A nanobody against IMP cyclohydrolase

A phenylalanine on a short helix marked this site on IMP cyclohydrolase from Methanococcales. Leucine, methionine and proline lay around it, with strands and a polar patch nearby. The binder was a 115-residue nanobody, and each edit was tried on the running best. Nothing was measured in a laboratory: all structures and outcomes were computed.

Target sequence: MYIGRFLVLGKTDEGNPFVTYRVSSRSFPNRVAKVMNDETVAILPKDLEEMFKNPYITYNCVKLVGDVAVATNGSHTDIIADKIKLGLPIRDALSYSLLTMDYEKDDYNTPRIAVVITKDEAYMGYVTDSDVRIKKVELEAGKAYYLSVYEACKITEHQVISVTGKTAEEVTKFVMDYEEFEKPVTAATVLVKDGFKLATI

Starting nanobody: QVQLVESGGALVQPGGSLRLSCAASGFTSDLAILRWYRQAPGKEREWVAGMLKYDGFTSYEDSVKGRFTISRDDARNTVYLQMNSLKPEDTAVYYCNVFISRDYWGQGTQVTVSS

Predicted complex (target, then binder):
């Protein structure tokens, strides 16, 4: 199944919350997730020279603000993180950011998808050309929701997978290798386990 | 708010050198992309040189490789373009650009290479 770029939000078997962002692409395989510093993961082209001519293919996909982690498929990562830094509740930061930025007005009307987690709370959100949704979700150990652009742009109990892995690296590999979702390119995980742990493939 | 101000444009003879400066303020992103563009009369704006802020990686348009150098001074918040071995074809308005999720442009500075 090809579902494009997607977020996986769940808990490990030990009950540690995580989110993984995976880039799946038929058209743009030249991307890599890179830890930029201890609070930021970006999506960059593998060929860095491309950034100078076509920089809008780059964006932060993960940002950490205090005890809060934000993961998205685009530049709204920064906007959501800024609102959280200003002290907005997570639900409101997601709501204002997604409404204000709206879906991407590209040829595919690409949705904006987002996840925000803390050690205790998890939120999912999206905006499409016809719908906006933000929902606080309850996480179950060893399970994860998935939320994608296009076909699976939904928050539903019917989009839940069993997950394995104890570390950020193992969870990232599990999501990268998840056989049901085709054309993997790169992924980034933030895991809540004695603070935040970041990993990329 | 991002502010970019270019300076240093001048009239120079072929083979000469010139250094352009761009005072760049109002941003702190490690993902910032620093670039120089130029636009000759009647032509589209073209990329000349770029630098990634986070690790200093640089790249150049083929026609300026070996002649132009992009650099920066963090203490002064300034981006430079050192232009050597100037040719009449380098005549253009030169623009400083910073990309942080979107483009920010300076006003431009005129470089004229003529006998």

Residues are numbered sequentially along each chain, with no antibody scheme. At the start, the binder's Ile33, Arg35, Trp47, Leu52, Phe57 and Ser59 surrounded that phenylalanine, the target's Phe52.

When Tyr54→Phe and Phe57→Val were introduced into CDR2, predicted binding improved. Tyr54 had rested on the target's Met36 alone, whereas Phe54 also reached Leu44, Leu48 and Met51. Losing the hydroxyl plausibly let the ring settle among these nonpolar side chains. Val57 gave up packing on the target's Leu48 and Glu49 and only grazed Phe52, while the binder's Arg35 and Ser59 also lost some packing. The pair was carried forward, their separate effects unknown.

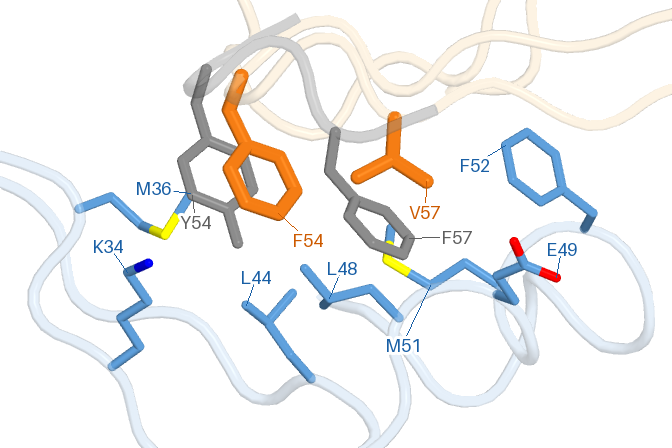
Tyr54→Phe and Phe57→Val near the target's Met36, Leu44, Leu48, Met51 and Phe52, with old side chains gray, new ones orange and target residues blue. Throughout, dashed lines are the polar contacts of just the one model drawn; the description keeps to bonds found in a majority of the models.

When Gly50→Ile and Thr58→Trp were applied to CDR2, binding was expected to weaken sharply. Both original residues had lain at the edge of the target's Phe52, with Thr58 also brushing Glu49. The variant could not be placed reliably on the target. The added bulk may have left too little room for the helix, and the pair was dropped.

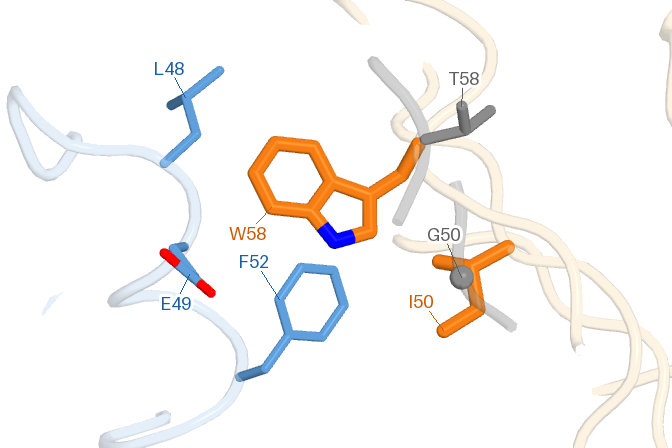
Gly50→Ile and Thr58→Trp beside the target's Leu48, Glu49 and Phe52.

The variant with Ile33→Thr in CDR1 and Thr58→Ser in CDR2 was predicted to be far less able to bind. Ile33 had spanned the target's Met51, Phe52 and Pro55, but the smaller, more polar threonine held only Phe52. Position 58 was peripheral before and after, so lost nonpolar packing at 33 seemed the likelier cause. Neither edit was kept.

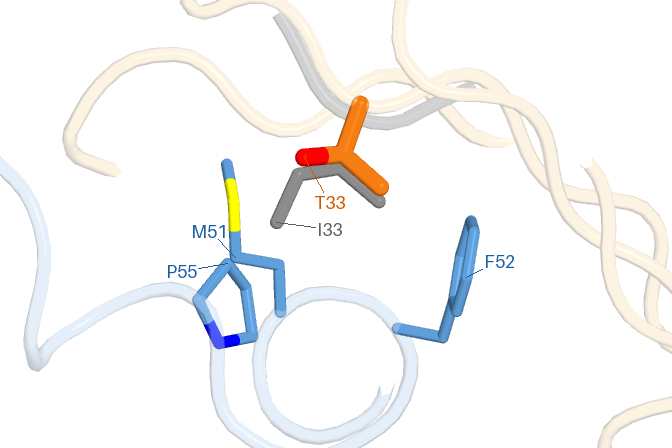
Ile33→Thr beside the target's Met51, Phe52 and Pro55.

Introducing Asp30→Gln in CDR1 and Ser101→Tyr in CDR3 improved predicted binding. Ser101 had scarcely reached the target's Tyr56 and Ser75. Tyrosine lay against the target's Tyr59, Ser75 and Asp78 and made hydrogen bonds to Asp78 and the backbone of Asn60. A ring with a polar tip suits such a mixed patch. Gln30 packed against the target's Met36, which aspartate had only skimmed, and may have contributed too. Both edits joined the running best.

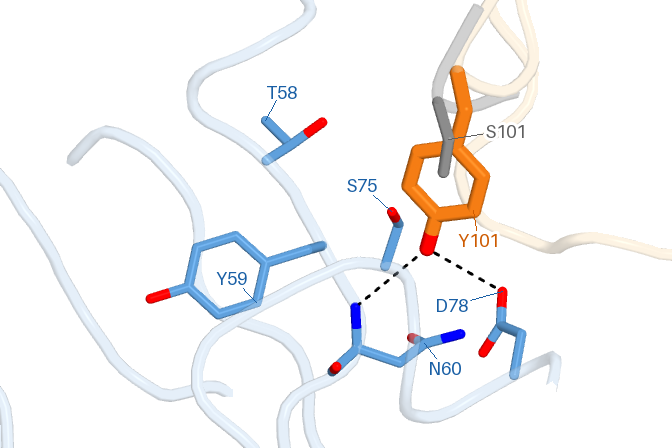
Ser101→Tyr beside the target's Tyr59, Asn60, Ser75 and Asp78.

With Asp55→Ser applied to CDR2, binding was expected to strengthen. Either side chain made only glancing contact with the target's Leu48, and the binder's Ser59 lost a hydrogen bond to Glu49, so the contacts did not explain the gain. Removing a negative charge near a helix bearing acidic residues may have helped. The edit was carried forward.

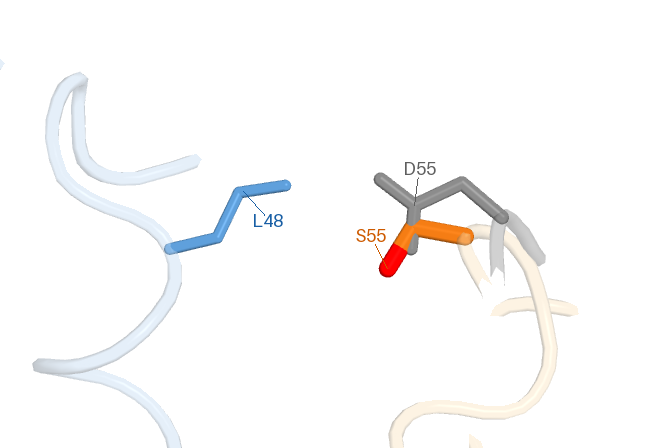
Asp55→Ser beside the target's Leu48.

The variant with Phe54→Leu and Tyr101→Gln was predicted to bind less well. Leu54 kept the target's Met36, Leu44 and Leu48 but fell short of Met51. Gln101 retained only the packing on Ser75 and made neither of the tyrosine's hydrogen bonds, suggesting that polarity could not replace the ring's shape and reach. Either loss could have mattered, and both aromatic residues stayed.

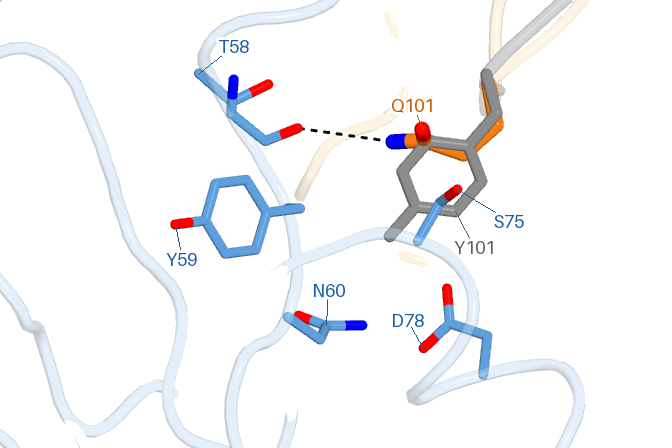
Tyr101→Gln beside the target's Tyr59, Asn60, Ser75 and Asp78.

When Leu52→Tyr was introduced into CDR2, predicted binding fell steeply. The leucine had nestled against the target's Leu48, Met51 and Phe52, and with tyrosine no dependable binding arrangement emerged. A long, rigid ring ending in a hydroxyl was probably a poor fit for this compact nonpolar space. Leucine was retained.

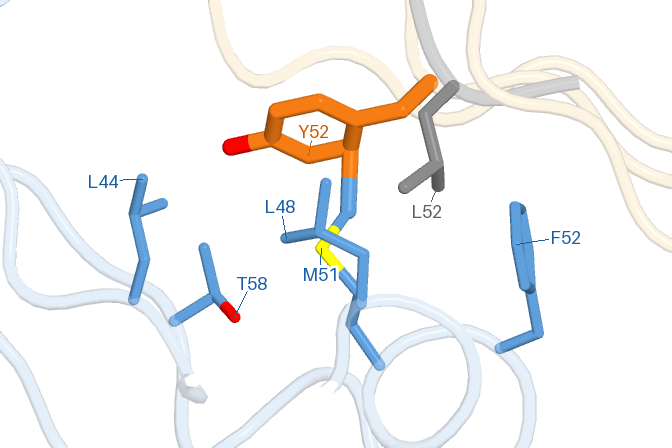
Leu52→Tyr beside the target's Leu44, Leu48, Met51 and Phe52.

Applying Gly50→Ser and Leu52→Lys was expected to weaken binding greatly. The modelled complex was too uncertain to show new contacts. Lysine would have brought a charge among the target's Leu48, Met51 and Phe52, where shedding its water would be costly, and serine added a side chain beside that phenylalanine. Their effects could not be separated, and both were discarded.

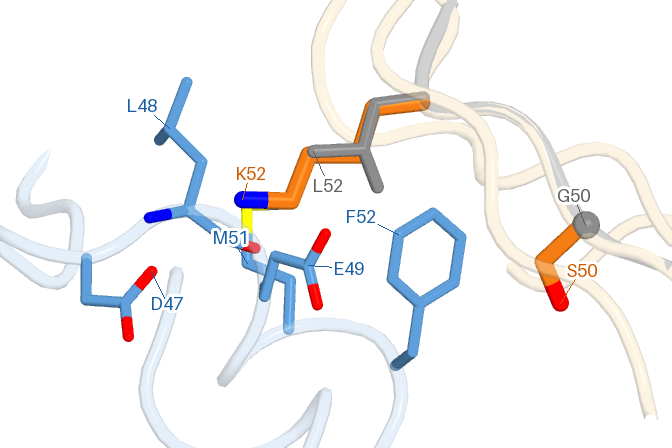
Gly50→Ser and Leu52→Lys, laid onto the earlier design's pose, near the target's Leu48, Met51 and Phe52.

The variant with Phe54→Leu and, in CDR3, Phe99→Val was judged far poorer in predicted binding. Leu54 again missed the target's Met51. Val99 still met the target's Pro55 and Tyr56, but presumably covered them less fully than a flat ring had. The binder's Leu31 gained packing on the target's Thr58, apparently without making up the difference. The running best was unchanged.

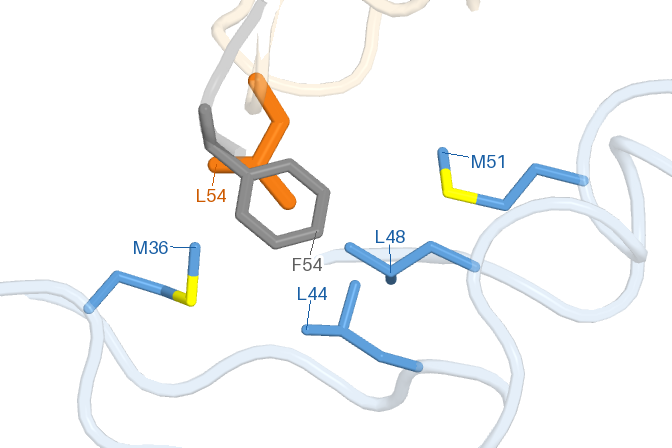
Phe54→Leu beside the target's Met36, Leu44, Leu48 and Met51.

When Gln30→Asp and Leu52→Phe were introduced, predicted binding was greatly weakened. Gln30 by then only brushed the target's Met36 and Asn37, and aspartate made no lasting contact. The new ring at 52 reached the target's Leu44 but left Leu48, while the binder's Phe54 lost both. The binder's Leu31 also shifted from the target's Ala42 toward Thr58. The larger side chain seemed to displace its neighbours, and the pair was set aside.

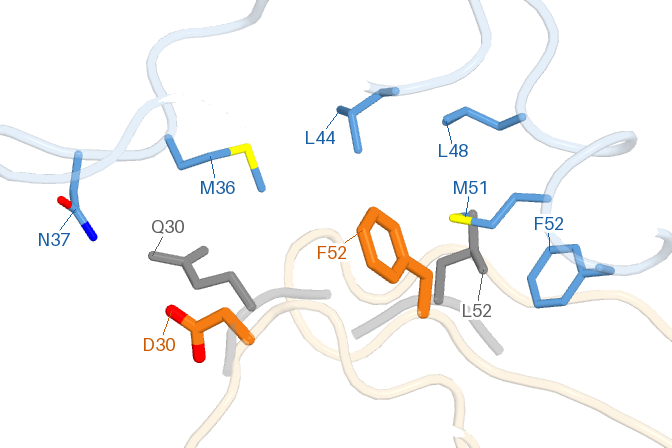
Gln30→Asp and Leu52→Phe near the target's Met36, Asn37, Leu44, Leu48, Met51 and Phe52.

With Leu31→Val in CDR1 and Phe99→Leu applied, binding was expected to drop sharply. Val31 exchanged the target's Ala42 and Tyr59 for Thr58, and Leu99 kept Pro55 but lost Tyr56. Further away, the binder's Ile33 left Pro55, and Tyr101, though now touching the target's Ile79, lost its packing on Tyr59 and its hydrogen bond to Asp78. Shortening these side chains appeared to unsettle the wider interface, and neither edit was kept.

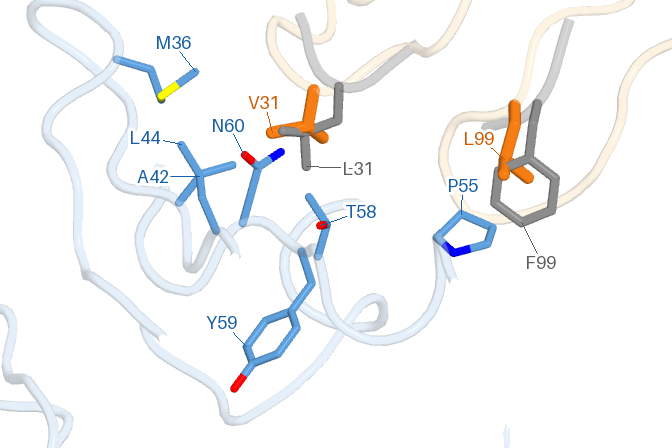
Leu31→Val and Phe99→Leu near the target's Ala42, Pro55, Thr58 and Tyr59.

The variant with Leu52→Phe alone was predicted to be much less able to bind. The ring gained the target's Leu44 but gave up the target's Phe52, and the binder's Phe54 lost Leu48 and Met51. The two binder rings seemed to compete for one surface. This edit was thus enough for a large predicted loss without any change at 30, and it suggested that shape mattered at 52 as well as nonpolar character. Leucine stayed.

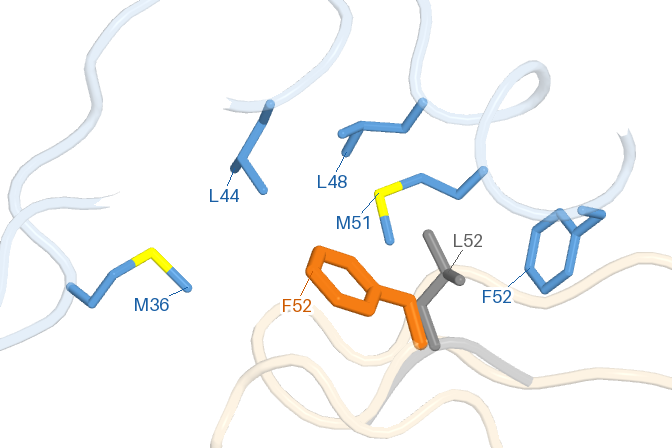
Leu52→Phe beside the target's Leu44, Leu48, Met51 and Phe52.

Introducing Leu52→Phe with Phe54→Arg lowered predicted binding greatly. The candidate had no trustworthy position on the target. Arginine offered a charge to the target's Met36, Leu44, Leu48 and Met51, an unlikely match, but the edit at 52 had already sufficed for a large loss, so arginine's share was unknown. Both were dropped.

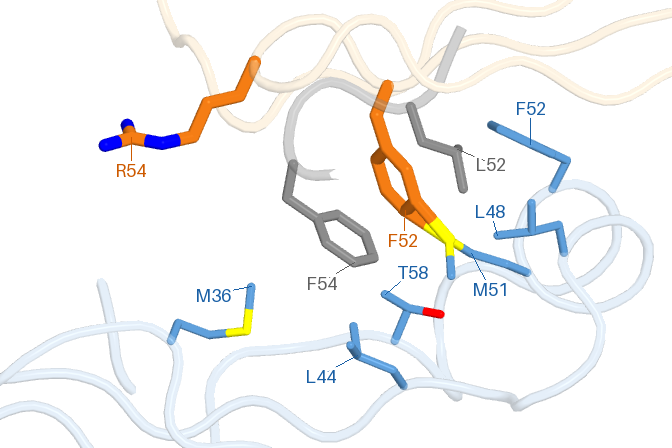
Leu52→Phe and Phe54→Arg near the target's Met36, Leu44, Leu48, Met51 and Phe52.

When Leu31→Ala and Tyr101→Trp were applied, binding was expected to weaken severely. No reliable complex was obtained. Alanine was probably too short to reach the target's Ala42 and Tyr59, while tryptophan was broader than tyrosine and lacked its hydroxyl for bonding near Asn60 and Asp78. Either could have been responsible, and neither was carried forward.

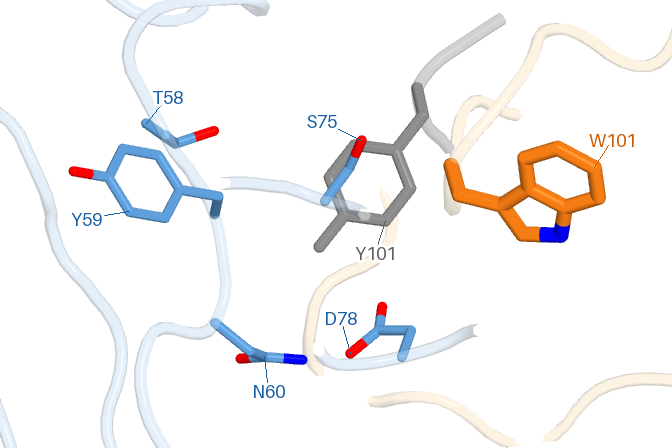
Tyr101→Trp, laid onto the earlier design's pose, beside the target's Tyr59, Asn60, Ser75 and Asp78.

The Gly50→Lys variant was predicted to be less able to bind. Lysine packed against the target's Phe52, which glycine had hardly met, and the binder's Val57 did so too. However, Ile33 lost the target's Met51 and Pro55, and Tyr101 lost the target's Tyr59. Filling the space at 50 apparently nudged the binder away from more useful contacts, and glycine was retained.

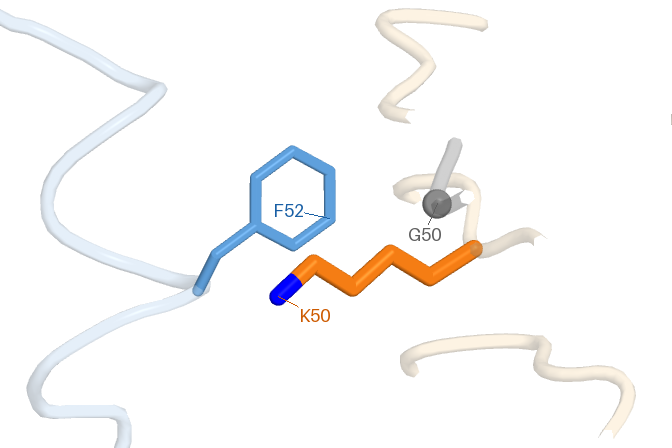
Gly50→Lys beside the target's Phe52.

The best design overall was the fifth candidate, carrying Asp30→Gln, Tyr54→Phe, Asp55→Ser, Phe57→Val and Ser101→Tyr. Its predicted binding was far better than that of the starting nanobody, and its interface was modelled with confidence.

Final nanobody: QVQLVESGGALVQPGGSLRLSCAASGFTSQLAILRWYRQAPGKEREWVAGMLKFSGVTSYEDSVKGRFTISRDDARNTVYLQMNSLKPEDTAVYYCNVFIYRDYWGQGTQVTVSS

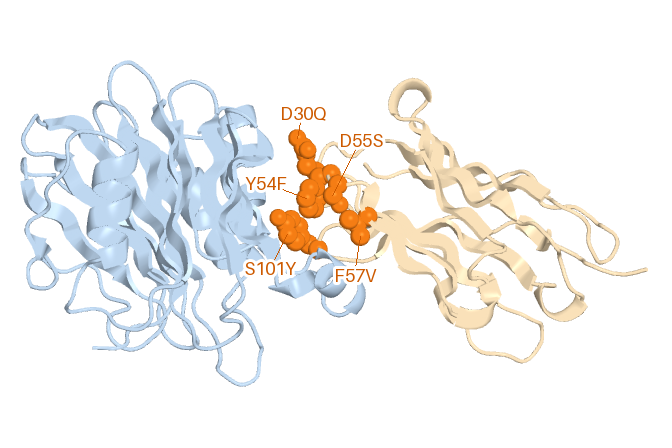
The whole final complex, with the target pale blue, the binder pale orange and the side chains that differ from the start as orange spheres.

For this target, the predictions favored a closely fitted nonpolar core with a hydrogen-bonding ring to one side. The binder's Leu52 and Ile33 held the helix around the target's Met51 and Phe52, with Ser59 alongside, and Phe54 covered the target's Met36, Leu44, Leu48 and Met51. A full-length leucine at binder position 31 reached the target's Ala42 and Tyr59, and phenylalanine at 99 covered its Pro55 and Tyr56. Tyrosine at 101 supplied both packing and hydrogen bonds to the target's Asn60 and Asp78.

The predictions weighed most clearly against a ring at binder position 52, lysine in place of Gly50, and aspartate rather than serine at 55. They also disfavored smaller side chains at 31, 33, 54 and 99, charges in the core, and glutamine or tryptophan at 101, although those were tried only in pairs. A new contact was of little predicted value when it came at the expense of neighbouring ones.